# Side chains at the interface of a minibinder and a MaoC-like protein

The target is a MaoC-like domain-containing protein from Propionibacteriales.

Target sequence: MIDVQIGQELPSLEIEVTRTTAVMYAGASGDFNPIHHSDHAAQAVGMPQVIIHGMWTMGAALRVVTDWIGDPTRVVNYFVRFTKPLPLPDDGVGAKMLVTAKVSAVDEGLATIAIEAKNGEEKLLGAAKAQVRLD

Starting binder sequence: DEEEEEELKEELKRLKKFYKELKENYGKNGKKNEAYTIKLGMILEIAYKKQQFKKGKKYKDPYFSGFEVNVDLKDYFKQ

Predicted structure:
Amino acid sequence: MIDVQIGQELPSLEIEVTRTTAVMYAGASGDFNPIHHSDHAAQAVGMPQVIIHGMWTMGAALRVVTDWIGDPTRVVNYFVRFTKPLPLPDDGVGAKMLVTAKVSAVDEGLATIAIEAKNGEEKLLGAAKAQVRLD
Amino acid sequence: DEEEEEELKEELKRLKKFYKELKENYGKNGKKNEAYTIKLGMILEIAYKKQQFKKGKKYKDPYFSGFEVNVDLKDYFKQ
Repeated sequence: MIDVQIGQELPSLEIEVTRTTAVMYAGASGDFNPIHHSDHAAQAVGMPQVIIHGMWTMGAALRVVTDWIGDPTRVVNYFVRFTKPLPLPDDGVGAKMLVTAKVSAVDEGLATIAIEAKNGEEKLLGAAKAQVRLD
Repeated sequence: DEEEEEELKEELKRLKKFYKELKENYGKNGKKNEAYTIKLGMILEIAYKKQQFKKGKKYKDPYFSGFEVNVDLKDYFKQ
């Protein structure tokens, strides 16, 4: 039985992401939408530059939970609302996403983890939460 | 729909192969973490696609404000 308290903070993560990351995710997913590799295509839909896939962002943010819990099979539900895309500068540095999390509820062996994912001060995900088995 | 379920099975096979190749070819210190991060996104995408298909909906990657994703992940992280 994993022991947690409401308000407990999980270790934070800083996750680097580059245009190479987007290429690899496109290969993995088969999603070759040019907004993920062409500034021209991204600008045509109102973005200032190339952005990472939304599902990459959702998966990367979940690492704050899976690194902490150790056994990813304990994660039984995950919810996010997408609020902002994550642009990828072509500058040899890329972007960074800061992920923080805390235990927001515990009920009968199930913990709810509230997750924040930010690019600087910009929230990438709203109301993000995962439910994990403690037993 | 059997055709869509067969398509999902083929996607899972391709993901497993791609993940293995990614780990082997890019699995140095930072690259192993990157491979794992990509795997998490793909597991979520597969889970979400399966749920959308059962509702008769097509999958589209979310890149704009307001789009919500809720996934049931039981059994999706098993090897």

All structures and outcomes here come from computer predictions, assessed where the two proteins meet, and none is measured.

## The second helix and the edge strand

Is predicted binding to the target preserved, improved, or reduced following G41->L and L73->F in the binder? Reduced, so the starting design remains the template. In helix 2, G41 makes a backbone hydrogen bond to target Y25, whereas leucine presses against target Y25, W56 and G59. At loop position 73, phenylalanine keeps the old contacts and adds target N77 and Y78. However, binder E34 loses target T21 and M24, suggesting that added bulk shifts the helix.

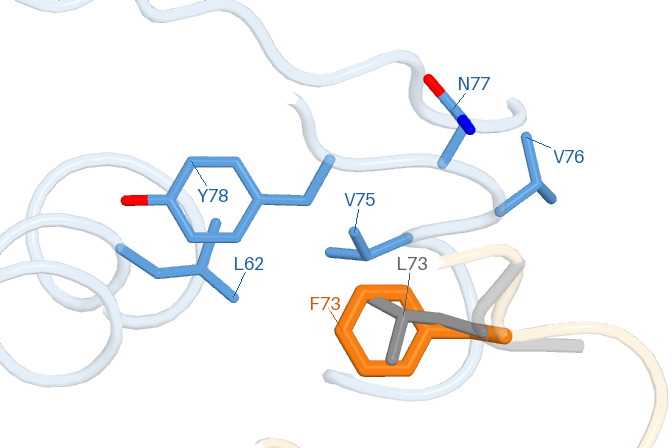
L73->F near target V75, V76, N77 and Y78, with the old side chain gray, the new one orange and target residues blue. Each close-up shows one of several predicted models, with close polar atoms joined by dashes; the text follows the consensus of the predictions, so the two can differ.

How would Y63->L with V71->Y change the interaction? It is predicted to weaken it greatly. Loop residue 63 trades target I35, M47 and I51 for G54 and F82, and nearby binder D61 and S65 lose hydrogen bonds. Strand residue 71 still pairs with target Y78. The loop looks more disturbed, but neither substitution is tested alone.

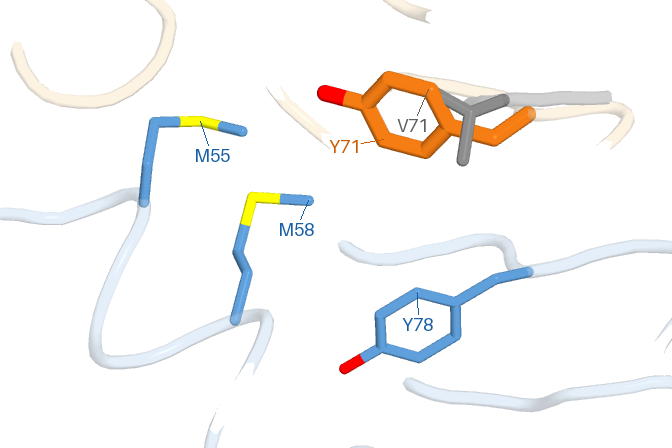
V71->Y beside target M55, M58 and Y78.

Does the mutant carrying E11->N and E45->L weaken or strengthen the modelled association? It does neither, and the template stays. Position 11, in helix 1, has no lasting target contact either way. In helix 2, leucine replaces the hydrogen bond from E45 to target Y25 with a contact to target S29, so that bond appears dispensable.

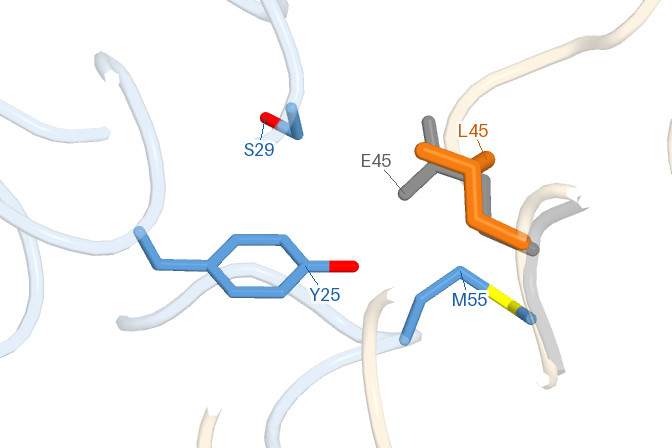
E45->L with target Y25, S29 and M55.

## The packing face of the second helix

Is M42->L with L44->Q a gain or a loss for binding? A predicted loss. Leucine at 42 meets target Y25, A28 and S29, just as methionine does. L44 rests against target M58 and Y78; glutamine leaves Y78, meets G59 and hydrogen bonds to the target backbone at M55. That bond may not repay the cost of placing a polar amide in oily surroundings.

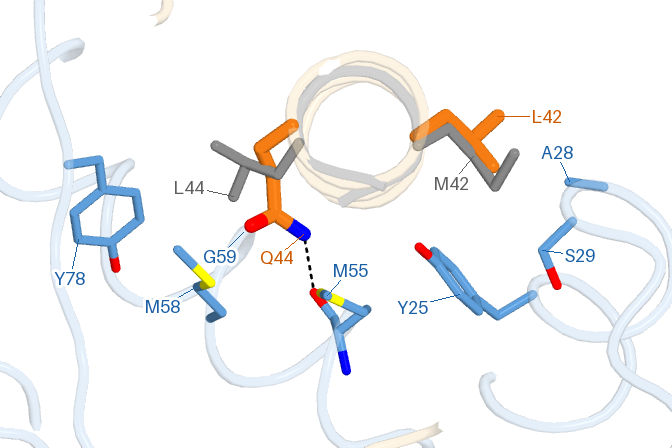
L44->Q and M42->L among target Y25, A28, S29, M55, M58 and Y78.

Following F18->T and L40->S, is computed binding preserved, improved, or reduced? Reduced. In helix 1, threonine loses the ring's contacts with target G27 and A28. In helix 2, serine hydrogen bonds to the backbone of target G59 but no longer reaches target R63. Both substitutions remove nonpolar surface, a plausible cause.

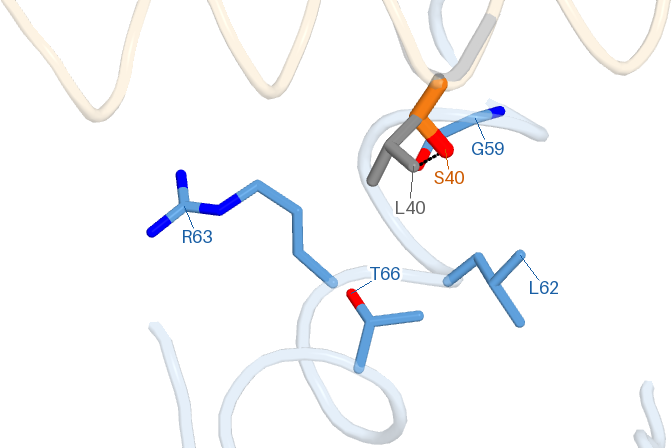
L40->S near target G59, L62, R63 and T66.

What would T37->W and L44->S do to the interaction? They are expected to weaken it. Tryptophan extends the packing at 37 to target L13 and I15, but gives up threonine's hydrogen bond to target R63. Serine at 44 keeps target M58 and loses Y78. Either change could be costly, though this is another setback with a polar residue at 44.

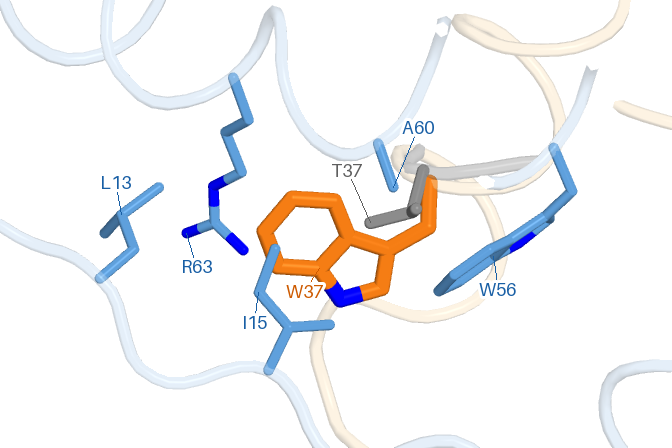
T37->W among target L13, I15, W56, A60 and R63.

Does I38->L with L44->H weaken or strengthen the association? It weakens it in the prediction. Residue 38 still lies against target M24 and Y25, while histidine at 44 keeps target Y78 and exchanges M58 for G59 and L62. Glutamine, serine and histidine together suggest that position 44 prefers a hydrophobic side chain, although each comes with a second substitution.

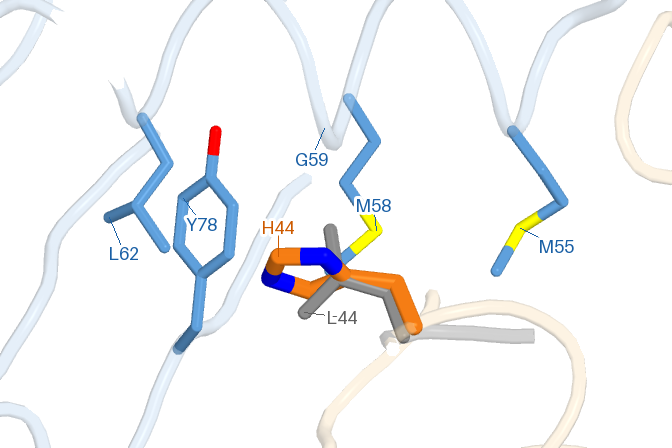
L44->H with target M58, G59, L62 and Y78.

## The helical rim, the loop and the strand

Should L22->M with Y36->D count as a gain or a loss for predicted binding? Seemingly neither, and neither substitution is kept. Methionine preserves the helix 1 contact with target M24. Y36, in helix 2, lies along target R63 and hydrogen bonds to target T66. Aspartate does neither, so these contacts seem to contribute little.

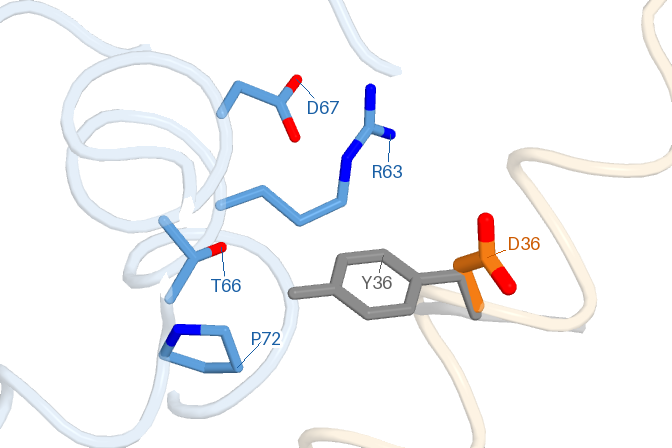
Y36->D near target R63, T66, D67 and P72.

Is modelled binding preserved, improved, or reduced by Y36->Q and S65->Q? Reduced. Residue 36 again loses its contacts. In the loop, glutamine at 65 still touches target T83 but lacks serine's hydrogen bond to its backbone. Since the previous mutant tolerates losing Y36, the longer side chain at 65 is the likelier cause.

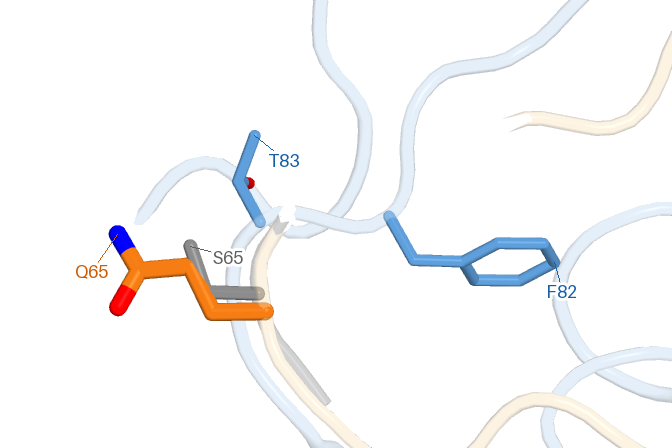
S65->Q beside target F82 and T83.

How would F67->T and V71->R, both in the binder's strand, change the interaction? They would weaken it, according to the prediction. The backbone of residue 67 switches partners from target F82 to V80, and threonine meets target M58. Arginine at 71 loses the pairing with target Y78 and only grazes V76. Side chains can evidently disturb even a pairing made by backbone atoms.

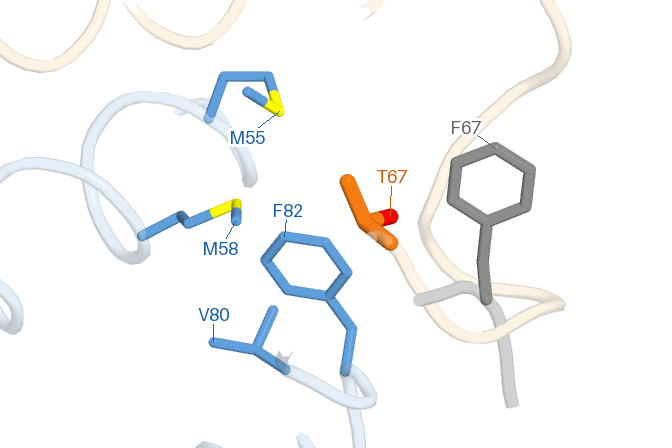
F67->T near target M58, V80 and F82, with the old binder laid onto the new pose.

Do L22->I and D61->N weaken or strengthen the computed association? They do neither, leaving the template unchanged. Isoleucine at 22 loses target M24. In the loop, D61 hydrogen bonds to the backbone of target G54 but sits near target D31, another negative charge. Asparagine removes both the bond and the like charge, only brushing target D31 and N33, so the effects may cancel.

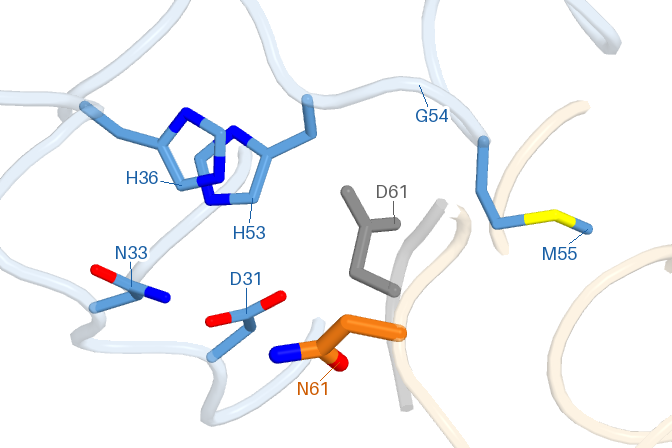
D61->N among target D31, N33, H36 and G54.

Is the mutant with D61->E and F67->E a gain or a loss for binding? A predicted gain, and it becomes the template. Glutamate at 61, one carbon longer than aspartate, hydrogen bonds to target N33 and H36 in place of G54, though it remains near target D31. E67 keeps the backbone pairing with target F82. Binder F64 now settles against target I51, G54 and F82, while binder S65 lets go of target T83. The rearranged loop may explain the gain, but neither substitution can take sole credit.

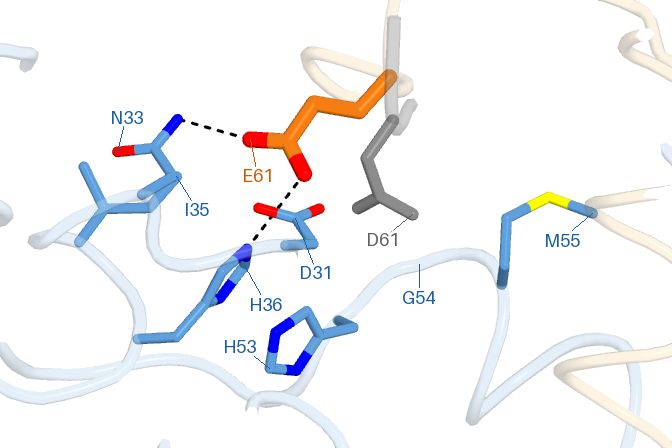
D61->E with target D31, N33, H36 and G54.

## The two helices and the neighboring loop

Is predicted binding preserved, improved, or reduced when this template takes Y26->K and Y36->F? Preserved, and the pair is not carried forward. Lysine at 26, in helix 1, loses tyrosine's contact with target M24. Phenylalanine at 36 stays against target R63 but has no hydroxyl for target T66, again suggesting that this hydrogen bond is optional.

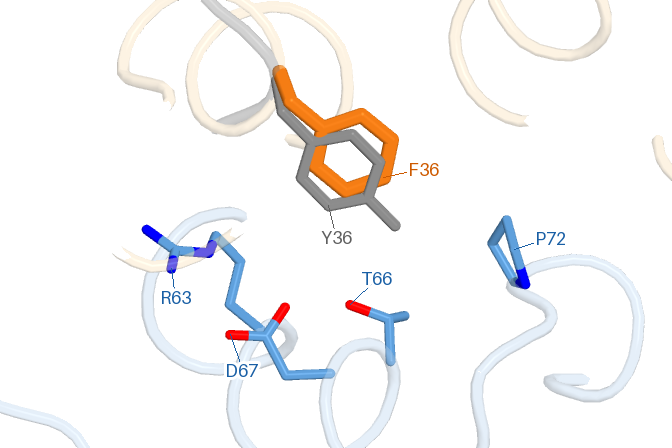
Y36->F beside target R63, T66, D67 and P72.

How would L40->A with S65->H affect the interaction? It is expected to weaken it. Alanine at 40 keeps target G59 but falls short of R63, as serine does. Residue 65 only skims target F82 before and after. Lost packing at 40 is a reasonable explanation, though a larger residue at 65 may also matter.

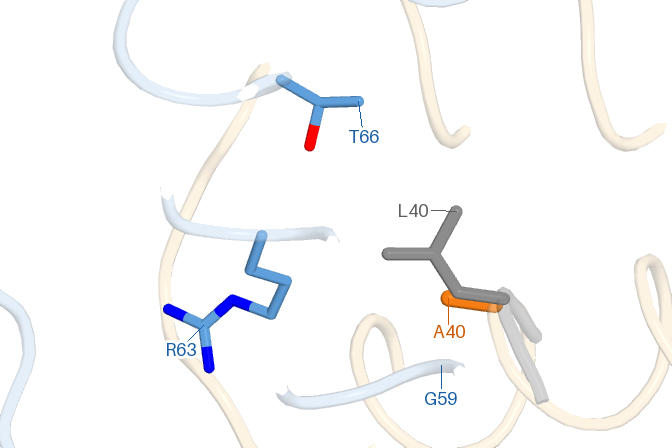
L40->A near target G59, R63 and T66.

Does the mutant with L15->F and E34->D weaken or strengthen the association? Neither, as modelled, so the template stands. Both side chains at 15, in helix 1, touch target A28. The shorter acid at 34, in helix 2, loses the hydrogen bond to target T21 and the contact with M24. New contacts, including a salt bridge between binder K31 and target E16, may compensate.

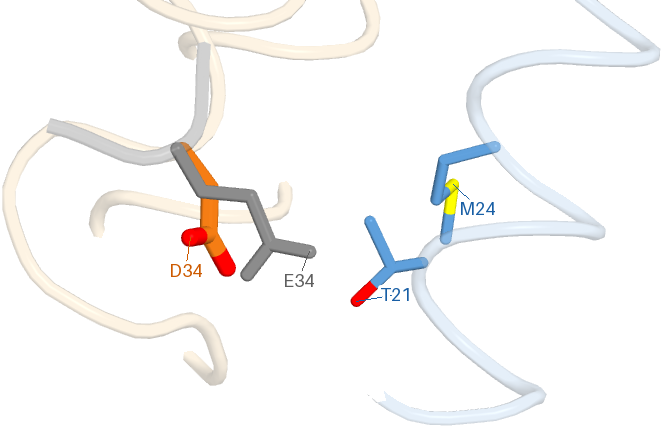
E34->D with target T21 and M24.

Would you call L40->T with E61->N a gain or a loss for binding? A large predicted loss. Threonine at 40 keeps target G59 and exchanges R63 for L62. Asparagine at 61 loses the hydrogen bonds to target N33 and H36, and binder F64 leaves target I51, G54 and F82 for I35. Disturbing helix and loop together may account for the size of the drop.

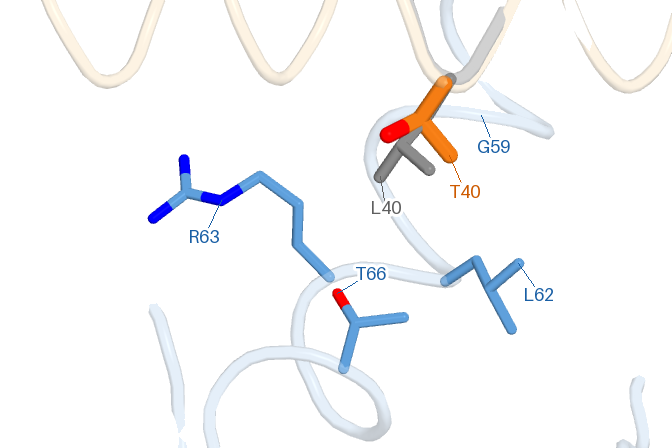
L40->T among target G59, L62, R63 and T66.

Is computed binding preserved, improved, or reduced following F18->K and G41->A? Improved, and both substitutions join the template. Lysine at 18 gives up target G27 and A28. Alanine at 41 rests against target Y25, where glycine offers a backbone hydrogen bond, and binder K74 gains a backbone bond to target V76. Alanine favors helices and may fill a space too tight for leucine, though its effect is not isolated. Losing F18 here also points toward L40->S as the liability in the earlier mutant with F18->T.

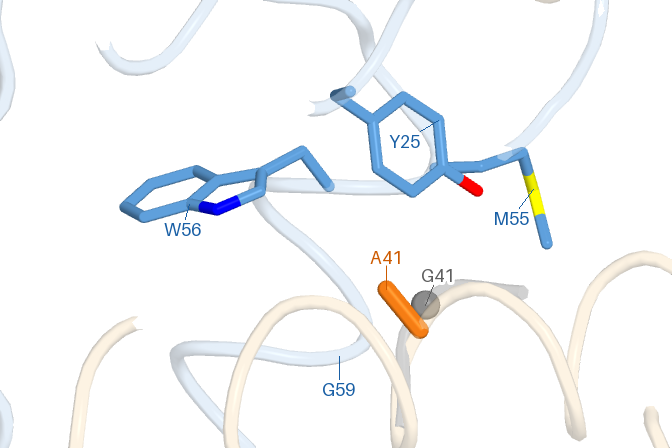
G41->A beside target Y25, M55, W56 and G59.

## The interface as a whole

The best design carries F18->K, G41->A, D61->E and F67->E. It is predicted to bind better than the starting design, and its interface is modelled with confidence.

Final binder sequence: DEEEEEELKEELKRLKKKYKELKENYGKNGKKNEAYTIKLAMILEIAYKKQQFKKGKKYKEPYFSGEEVNVDLKDYFKQ

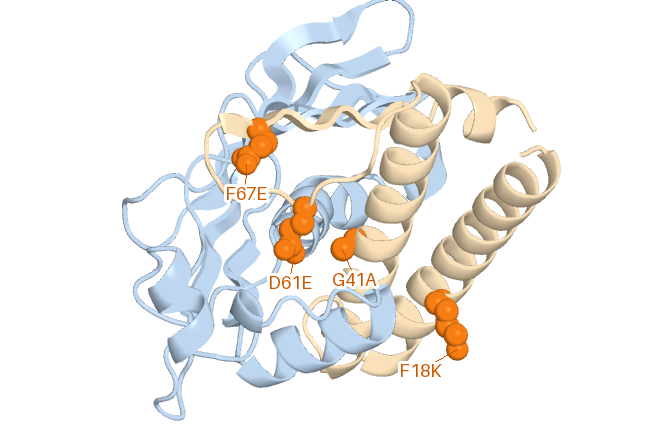
The whole final complex, with the target pale blue, the binder pale orange and side chains that differ from the start as orange spheres.

The predictions favor a binder that combines a closely fitted helix, an anchored loop and a paired strand. Because substitutions come in pairs, each positional preference is an inference. On helix 2, the favored residues are leucines at 40 and 44, against the target surface around L62 and Y78, and a small alanine at 41, against target Y25. In the loop, they are a glutamate at 61 that reaches target N33 and H36, with aromatic residues at 63 and 64. The strand and the residues just after it keep backbone bonds to target F82, V80, Y78 and V76, with valine retained at binder position 71.

Binder positions 22, 26, 34, 36 and 45 appear more forgiving. The predictions argue against small or polar residues at 40, polar ones at 44, bulk at 41, larger side chains at 65 or 71, and substitutions that shift the strand pairing.